# Tuning a nanobody against a Nocardia protein

The target is a carboxymuconolactone decarboxylase-like domain-containing protein from Nocardia, and the binder is a nanobody (VHH) of 115 residues.

Target sequence: MWLGAVESGHDRVARTVLGGIRRSSRMEPPAVLKLLFYRHRFFGTPLSDMFQQSLRGPSFWTVAEREIFATATSEANECPFCYSAHHAIAGAYIDIGVVDRALTDNGDSPMRPEAQAMIEFLRRMTRDPDGLTPADADKVRQAGVSDEAFEEAVWVGTFFNVINRMLNTFGAPALDERGSRVGARFIKSFGYRVPAPIRLFSRGT

Starting nanobody: QLQLVESGGGLVQAGGSMRLSCAASRNIANLRMGWHRQAPGKQRELVAKIMFTVTYYADSVKGRFTISRDNTKNTVYLQMNSLKVEDTAVYYCAATDMRYGITYWGQGTQVTVSS

A model of the two together, with the target as the first chain:
Amino acid sequence: MWLGAVESGHDRVARTVLGGIRRSSRMEPPAVLKLLFYRHRFFGTPLSDMFQQSLRGPSFWTVAEREIFATATSEANECPFCYSAHHAIAGAYIDIGVVDRALTDNGDSPMRPEAQAMIEFLRRMTRDPDGLTPADADKVRQAGVSDEAFEEAVWVGTFFNVINRMLNTFGAPALDERGSRVGARFIKSFGYRVPAPIRLFSRGT
Amino acid sequence: QLQLVESGGGLVQAGGSMRLSCAASRNIANLRMGWHRQAPGKQRELVAKIMFTVTYYADSVKGRFTISRDNTKNTVYLQMNSLKVEDTAVYYCAATDMRYGITYWGQGTQVTVSS
């Protein structure tokens, strides 16, 4: 990443946790963890809690659908890190061929109409938010999406617009195949919340 | 605008190999690049796709075909190994500019696999 403070400017607890991850995984910690742990009280811990609630909490949308929403948003923002990460995470919950066909506009999407309409909305919301009209929301409603389901998916898209911008600003590279596989297994096992040591010390700055 | 020019198609015997190339008129680093194919009387199908470091392959070609790209040459490749008669199709290069949601297509190149 382009900012040295995000790479190595961490406090003691964050350095200890990153070191532990490095030892246990035999890999450099992914860029998103370095970012979230740098200003964990202000940014990392609150944002990880919003990710956990929106991506793993109760929802009309399945876990796989929400990961596909995140992937579609990240693709529209040209975020190499987030696209590679969430593509792999979605593939831990649903066949990867389904993920790729849902994201390719060739009329062969296997997604239910509600999810496909929502993917299209999140792309438009990301590319051209100033051009949104009531007609855009009506298309989603006509596909069978309730107001509550619509809001839930919009939160996913909104939080991914935030993290896509942060990671792009600091030049986070795409994950390679191993990094994305290891990261997907980790998120499937432990979710999005920052580790307990980080969360405990987010009260102090 | 984006222009795509495929090359490398032709006639090949079953079990053989062939490499398709797709030259783009501009930088492809942030584009979703893909190969599709259409056999006579069939629907066009996605064969392979690459976005950043992430690749996808249709089940019918997984393990035999490899998509790759060289961003310095603005070129995408499809390496096709262990070709089968059922791989016979017109192969199309596609590039999607995700900022605008626009997909550009090449004119296609014929691949014919004889027994």
């Amino acid at each position: 990443m382009w900012l040295g403070a995000v790479e190595s400017g961490h406090d003691r607890v964050a350095r200890t946790v990153l070191g532990g991850i490095r030892r246990s995984s035999r890999m450099e910690p992914p860029a998103v963890l370095k970012l979230l742990f740098y200003r964990h009280r202000f940014f990392g811990t609150p944002l990880s809690d919003m990710f956990q609630q929106s991506l793993r909490g109760p929802s009309f949308w399945t876990v796989a659908e929400r990961e596909i929403f995140a992937t579609a948003t990240s693709e529209a923002n040209e975020c190499p890190f987030c696209y590679s990460a969430h593509h792999a995470i979605a593939g831990a919950y649903i066949d990867i061929g389904v993920v790729d066909r849902a994201l390719t506009d060739n009329g062969d999407s296997p997604m239910r109409p509600e999810a496909q309409a929502m993917i299209e909305f999140l792309r438009r919301m990301t590319r051209d938010p100033d051009g949104l009209t009531p007609a855009d929301a009506d298309k989603v409603r006509q596909a069978g999406v309730s107001d509550e389901a619509f809001e839930e998916a919009v939160w996913v898209g909104t939080f991914f617009n935030v993290i896509n911008r942060m990671l792009n600003t600091f030049g986070a590279p795409a994950l390679d195949e191993r990094g994305s596989r290891v990261g997907a297994r980790f998120i499937k096992s432990f979710g999005y919340r920052v580790p307990a040591p980080i969360r405990l010390f987010s009260r102090g700055t | 605008q984006l222009q795509l020019v495929e090359s490398g198609g032709g006639l090949v015997q079953a079990g053989g190999s062939m490499r398709l190339s797709c030259a783009a008129s501009r930088n492809i680093a942030n584009l979703r690049m893909g190969w599709h194919r259409q056999a006579p009387g069939k629907q066009r199908e996605l064969v392979a796709k690459i976005m950043f470091t992430v690749t996808y392959y249709a089940d019918s070609v997984k393990g035999r075909f490899t998509i790759s790209r060289d961003n310095t040459k603005n070129t995408v490749y499809l390496q096709m190994n262990s070709l089968k008669v059922e791989d016979t199709a017109v192969y199309y290069c596609a590039a999607t500019d995700m900022r605008y949601g626009i997909t550009y297509w090449g004119q296609g190149t014929q691949v014919t696999v004889s027994s």

Residues are numbered sequentially along each chain, without an antibody numbering scheme. All structures and binding effects here are model predictions, and experiments might show otherwise.

The site combines helices and loops. The target's Pro80, Tyr83, Ser84 and His87 form a surface for the nanobody's CDR2 loop, which also reaches the target loop at Ala174 and Leu175. Acidic target residues lie nearby: Glu75 pairs with binder Arg32, Asp100 pairs with binder Lys49, and Glu78 meets CDR3.

Each variant is built from and compared with the reference, the best design so far, beginning with the starting nanobody.

## 1. Phenylalanine 52 to tyrosine, aspartate 97 to arginine

Together, these substitutions are predicted to improve binding greatly, and both enter the reference. In CDR2, Phe52 lies against the target's Glu78, Cys79, Pro80 and Tyr83. Tyr52 keeps Pro80 and Tyr83 and takes over the Ala174 contact from binder Thr53.

In CDR3, Asp97 puts a negative charge near the target's Glu78, which Arg97 only grazes. Binder Arg99 gains contact with target Asn77 and a backbone hydrogen bond to Glu78. Either substitution, or both, could account for the gain.

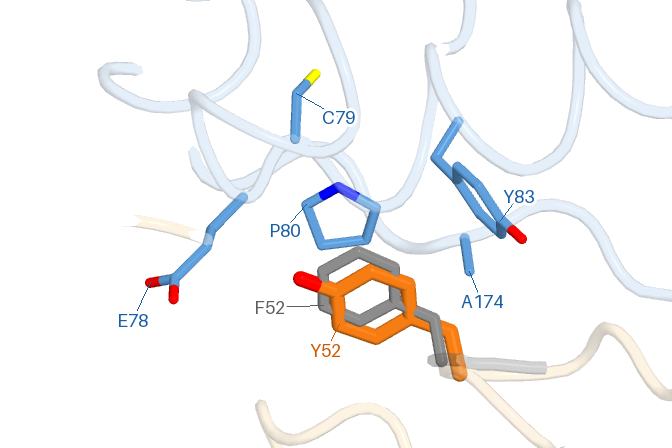
Phenylalanine 52 (gray) to tyrosine (orange), with target Glu78, Pro80, Tyr83 and Ala174 in blue. Here and below, any dashes link polar atoms that lie close in one sampled model; the discussion ignores those that don't recur across predictions.

## 2. Methionine 51 to leucine, valine 54 to threonine

This CDR2 pair leaves predicted binding about the same, so the reference stays. Leu51 touches the target's Glu75 and Tyr83 just as methionine does. Thr54 keeps valine's contacts with target Tyr83 and His87 but drops Ser84, and binder Arg99 slips off target Asn77. Both replacements are close in size to the originals, which may be why they are tolerated.

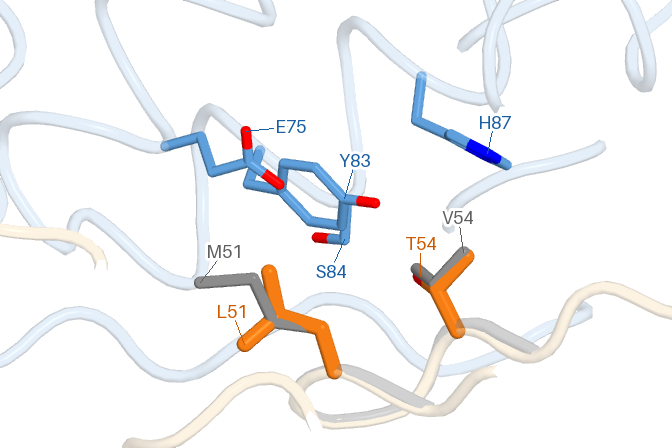
Methionine 51 to leucine and valine 54 to threonine, beside target Glu75, Tyr83, Ser84 and His87.

## 3. Tyrosine 56 to valine, arginine 97 to phenylalanine

The combination is predicted to impair binding and is dropped. Val56 in CDR2 still touches the target's Asp100, while Phe97 lacks even arginine's light contact with target Glu78. Binder Arg32 and Lys49 lose their hydrogen bonds to the target backbone at Leu103 and Asp100. The effect seems to spread beyond the substituted positions, though neither change can be singled out.

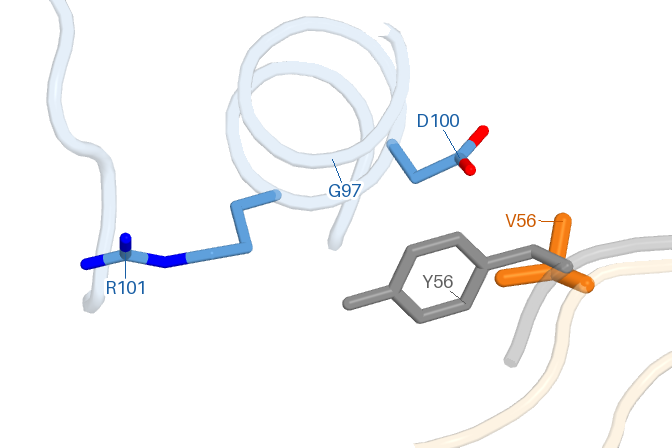
Tyrosine 56 to valine, near target Gly97, Asp100 and Arg101.

## 4. Methionine 98 to valine, threonine 103 to arginine

Predicted binding is strongly impaired by these CDR3 substitutions, and neither is kept. Val98 preserves methionine's contact with target Glu75 and its backbone hydrogen bond to target Arg127. Binder position 103 has no lasting contact as either residue.

Elsewhere, binder Tyr52 gains contact with target Glu78, but Met51 leaves target Glu75, and Arg99 loses its packing against target Asn77 and its backbone hydrogen bond to Glu78. A shift in CDR3, caused by either substitution, is one possible reason.

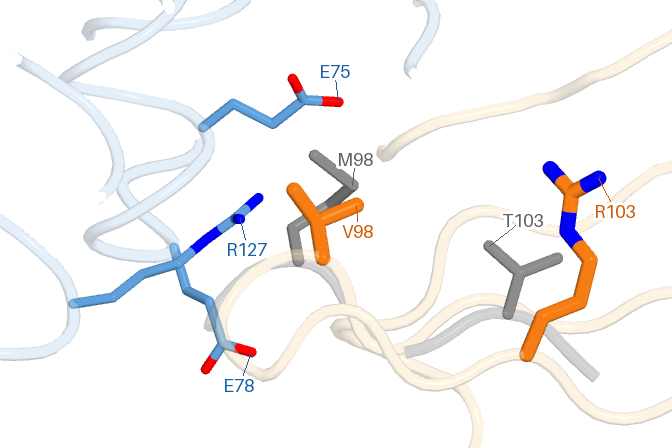
Methionine 98 to valine and threonine 103 to arginine, with target Glu75, Glu78 and Arg127.

## 5. Threonine 53 to valine

This substitution is predicted to impair binding, so threonine stays. Thr53 in CDR2 hydrogen-bonds to the backbone of the target's Leu175 and rests against Leu175 and Asp176. Valine only brushes them, and binder Arg99 loses its packing against target Asn77. Valine has nearly threonine's shape but a methyl in place of the hydroxyl, making the missing hydrogen bond the likely cause.

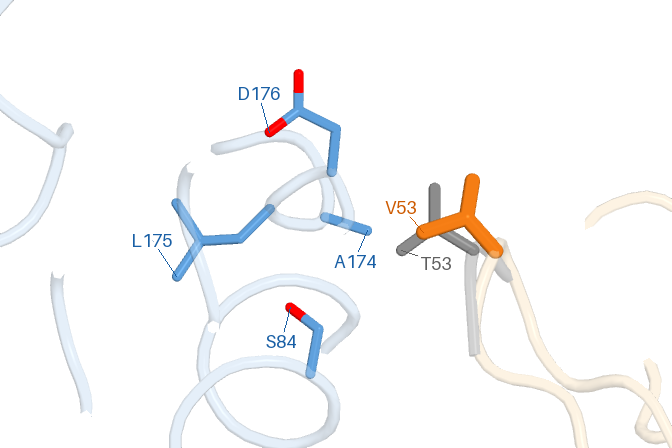
Threonine 53 to valine, beside target Ala174, Leu175 and Asp176.

## 6. Threonine 53 to alanine, valine 54 to tyrosine

A large impairment of binding is predicted for this pair, which is set aside. Ala53 gives up threonine's hold on the target's Leu175 and Asp176. Tyr54 retains valine's contacts with target Tyr83, Ser84 and His87 and adds a hydrogen bond to Ser180. Binder Met51 and Arg99 also lose packing against target Glu75 and Asn77. The new bond apparently cannot offset the losses, though the bulky tyrosine may carry its own cost.

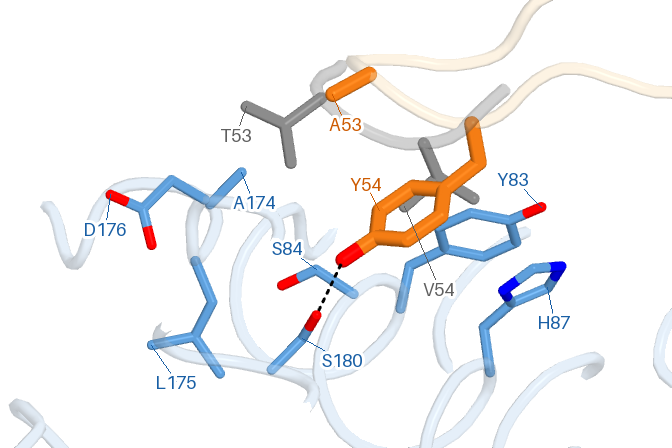
Threonine 53 to alanine and valine 54 to tyrosine, with target Tyr83, His87, Leu175 and Ser180.

## 7. Tyrosine 56 to asparagine

Asparagine is predicted to impair binding sharply and is not adopted. Like tyrosine it touches the target's Asp100, and it even adds a hydrogen bond there. However, binder Lys49 no longer lies against Asp100, nor Arg99 against target Asn77. The large ring may support this part of the interface in a way that a small polar group cannot.

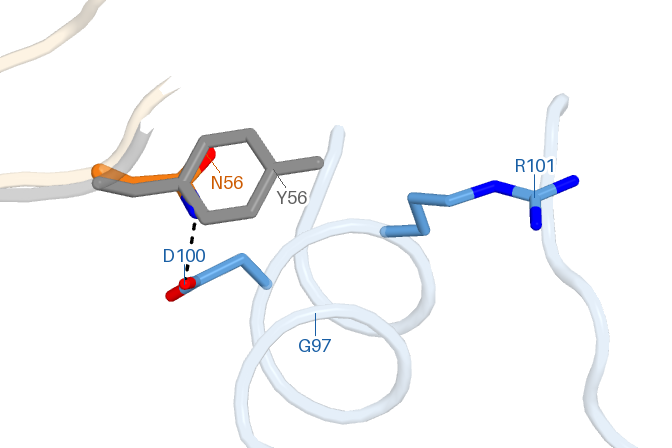
Tyrosine 56 to asparagine, beside target Gly97, Asp100 and Arg101.

## 8. Tyrosine 52 to arginine

Here the prediction is severely impaired binding, and the reference holds. Tyr52 sits against the target's Pro80, Tyr83 and Ala174, but the arginine variant cannot be placed reliably on the target, so its contacts are unknown. A flexible, charged side chain is plausibly a poor match for this largely nonpolar patch.

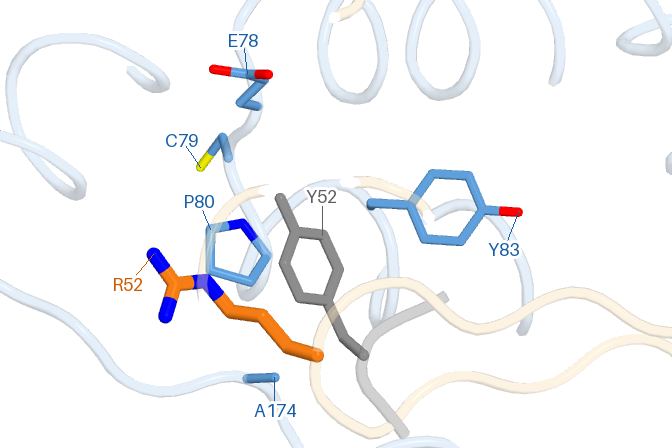
Tyrosine 52 to arginine, with target Glu78, Pro80, Tyr83 and Ala174.

## 9. Tyrosine 52 to histidine, tyrosine 100 to aspartate

These substitutions are predicted to impair binding greatly, and both are discarded. The modelled complex is too uncertain to read contacts from. Histidine offers the target's Pro80, Tyr83 and Ala174 a smaller, more polar ring. In CDR3, Tyr100 only grazes target Arg127, and aspartate adds negative charge near an acidic site. Either change could be responsible.

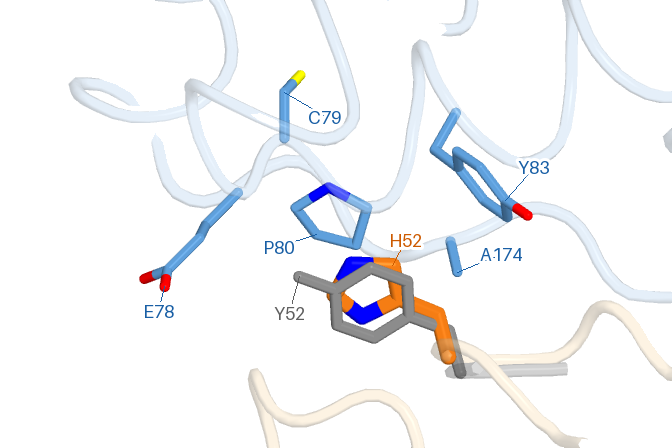
Tyrosine 52 to histidine, near target Pro80, Tyr83 and Ala174.

## 10. Tyrosine 52 to threonine

Threonine heavily impairs predicted binding, so tyrosine remains. Thr52 still reaches the target's Pro80 and Ala174 but loses Tyr83. Binder Arg32 and Lys49 lose their hydrogen bonds to the target backbone, although Arg99 gains a backbone hydrogen bond with target Ala76. Taken with the arginine and histidine variants, this suggests that the patch suits a large, uncharged aromatic ring.

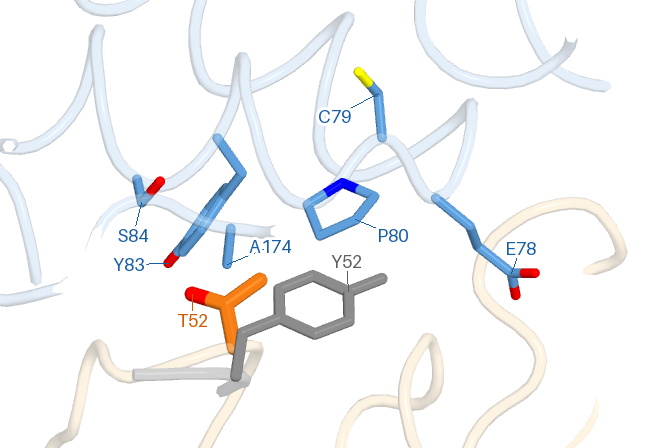
Tyrosine 52 to threonine, with target Pro80, Tyr83, Ser84 and Ala174.

## 11. Tyrosine 56 to leucine

With leucine, binding is predicted to be greatly impaired, and the reference is unchanged. Contact with the target's Asp100 survives at this position. Yet binder Arg32 loses its hydrogen bond to the backbone of target Leu103, and Lys49 loses both its packing and its backbone bond at Asp100. Valine, asparagine and leucine all accompany lost Lys49 contacts, so tyrosine's size and flat shape may help seat its neighbours.

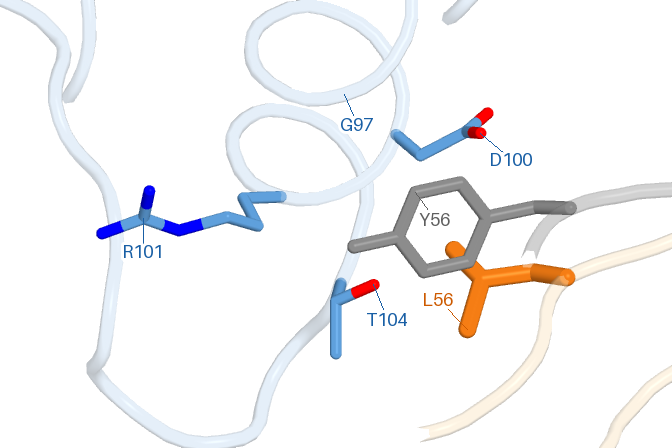
Tyrosine 56 to leucine, near target Gly97, Asp100, Arg101 and Thr104.

## 12. Arginine 99 to glycine

Removing this CDR3 side chain is predicted to impair binding severely, and arginine is retained. Arg99 lies against the target's Asn77 and Glu78, hydrogen-bonds with both and forms a salt bridge with Glu78. The glycine variant has no dependable modelled position on the target. Losing the charge pair and loosening the loop could both contribute.

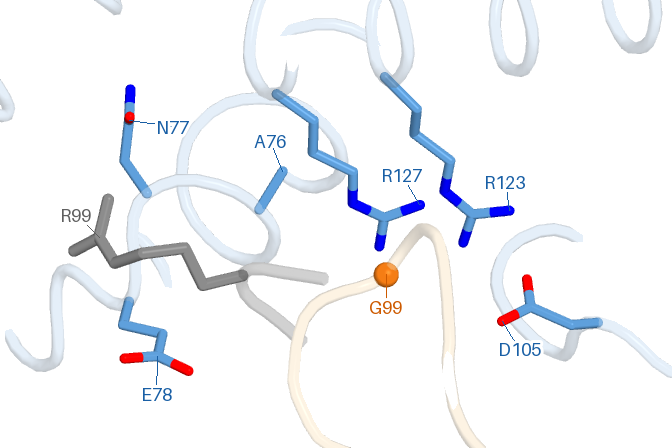
Arginine 99 to glycine, with the variant overlaid on the reference's pose near target Asn77, Glu78 and Arg127.

## 13. Methionine 98 to proline

Proline is predicted to improve binding and joins the reference. Pro98 keeps methionine's contact with target Glu75 and the backbone hydrogen bond to target Arg127, and it also settles against Glu78. Its ring restricts the backbone, which may hold CDR3 in a suitable shape.

Binder Lys49 meanwhile trades its packing and backbone bond at target Asp100 for a hydrogen bond to target Tyr83, and binder Met51 leaves Glu75. The benefit may therefore extend beyond the local fit.

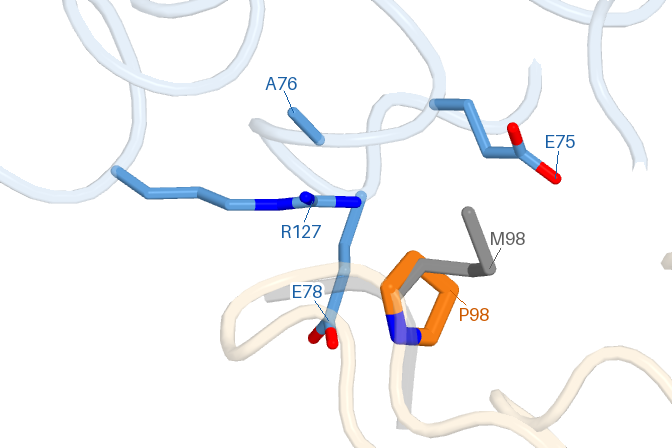
Methionine 98 to proline, with target Glu75, Ala76, Glu78 and Arg127.

## 14. Asparagine 30 to lysine

Predicted binding is essentially unchanged, so asparagine stays. This CDR1 position only skims the target's Glu78 with either side chain. Lysine forms no salt bridge, which suggests that simply placing a positive charge near an acidic residue is not enough.

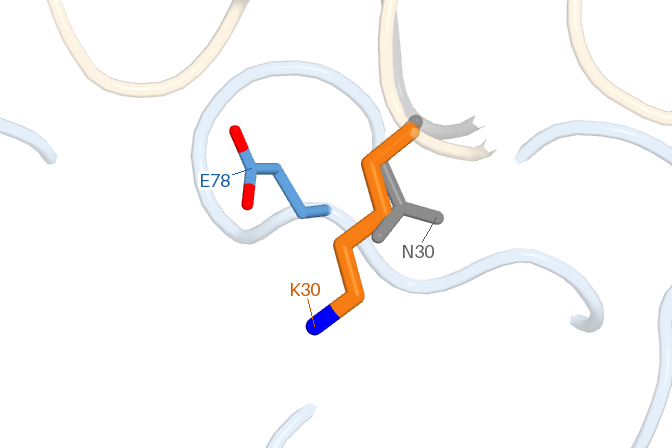
Asparagine 30 to lysine, beside target Glu78.

## 15. Arginine 97 to glutamate

This charge reversal is predicted to improve binding, and the variant becomes the reference. In the preceding reference, with Pro98 present, binder Arg97 rests against the target's Glu78 and forms a salt bridge with it. Glu97 makes no persistent target contact, and binder Arg99 loses its backbone hydrogen bond to Glu78. The contacts show only losses and do not explain the gain.

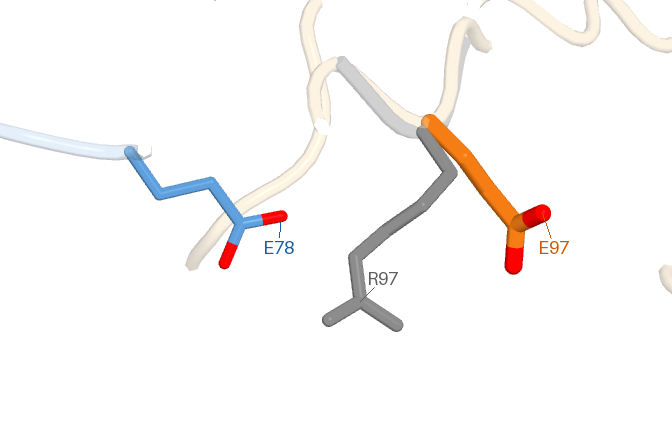
Arginine 97 to glutamate, near target Glu78.

## The resulting design and what the target wants

The best design overall is variant 15, predicted to bind far better than the starting nanobody. Its net changes are phenylalanine 52 to tyrosine, aspartate 97 to glutamate and methionine 98 to proline.

Final nanobody: QLQLVESGGGLVQAGGSMRLSCAASRNIANLRMGWHRQAPGKQRELVAKIMYTVTYYADSVKGRFTISRDNTKNTVYLQMNSLKVEDTAVYYCAATEPRYGITYWGQGTQVTVSS

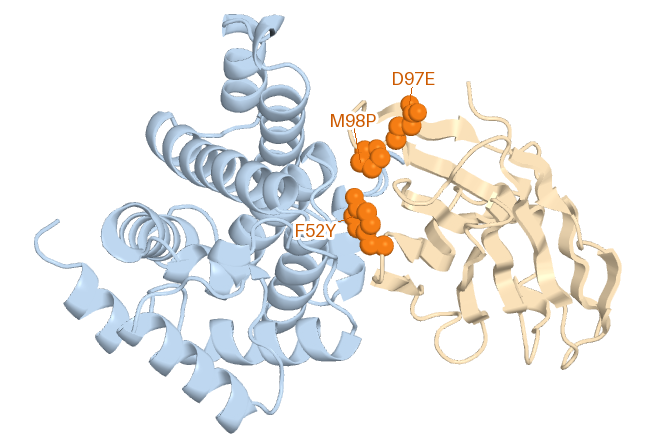
The whole final complex, with the target in pale blue, the binder in pale orange and the side chains that differ from the start as orange spheres.

In CDR2, the predictions favor large aromatic side chains at two positions: Tyr52 against the target's Pro80, Tyr83 and Ala174, and Tyr56 against its Ile96, Gly97 and Asp100. They also favor threonine at binder position 53, whose hydroxyl can bond to the backbone of target Leu175. Binder positions 51 and 54, beside target Tyr83, tolerate a pair of similarly sized replacements.

Positive binder residues meet the acidic part of the site: Arg99 pairs with target Glu78, Arg32 with Glu75 and Asp105, and Lys49 with Asp100. Of these, only Arg99 is tested by substitution, and it is strongly favored over glycine. Beside it in CDR3, the predictions favor proline at 98 and, in that setting, glutamate over arginine at 97.

The changes to avoid, on these predictions, are smaller or nonaromatic residues at binder positions 52 and 56, loss of the hydroxyl at 53 and removal of the side chain at 99. An extra hydrogen bond or salt bridge is not by itself a reason to expect better binding.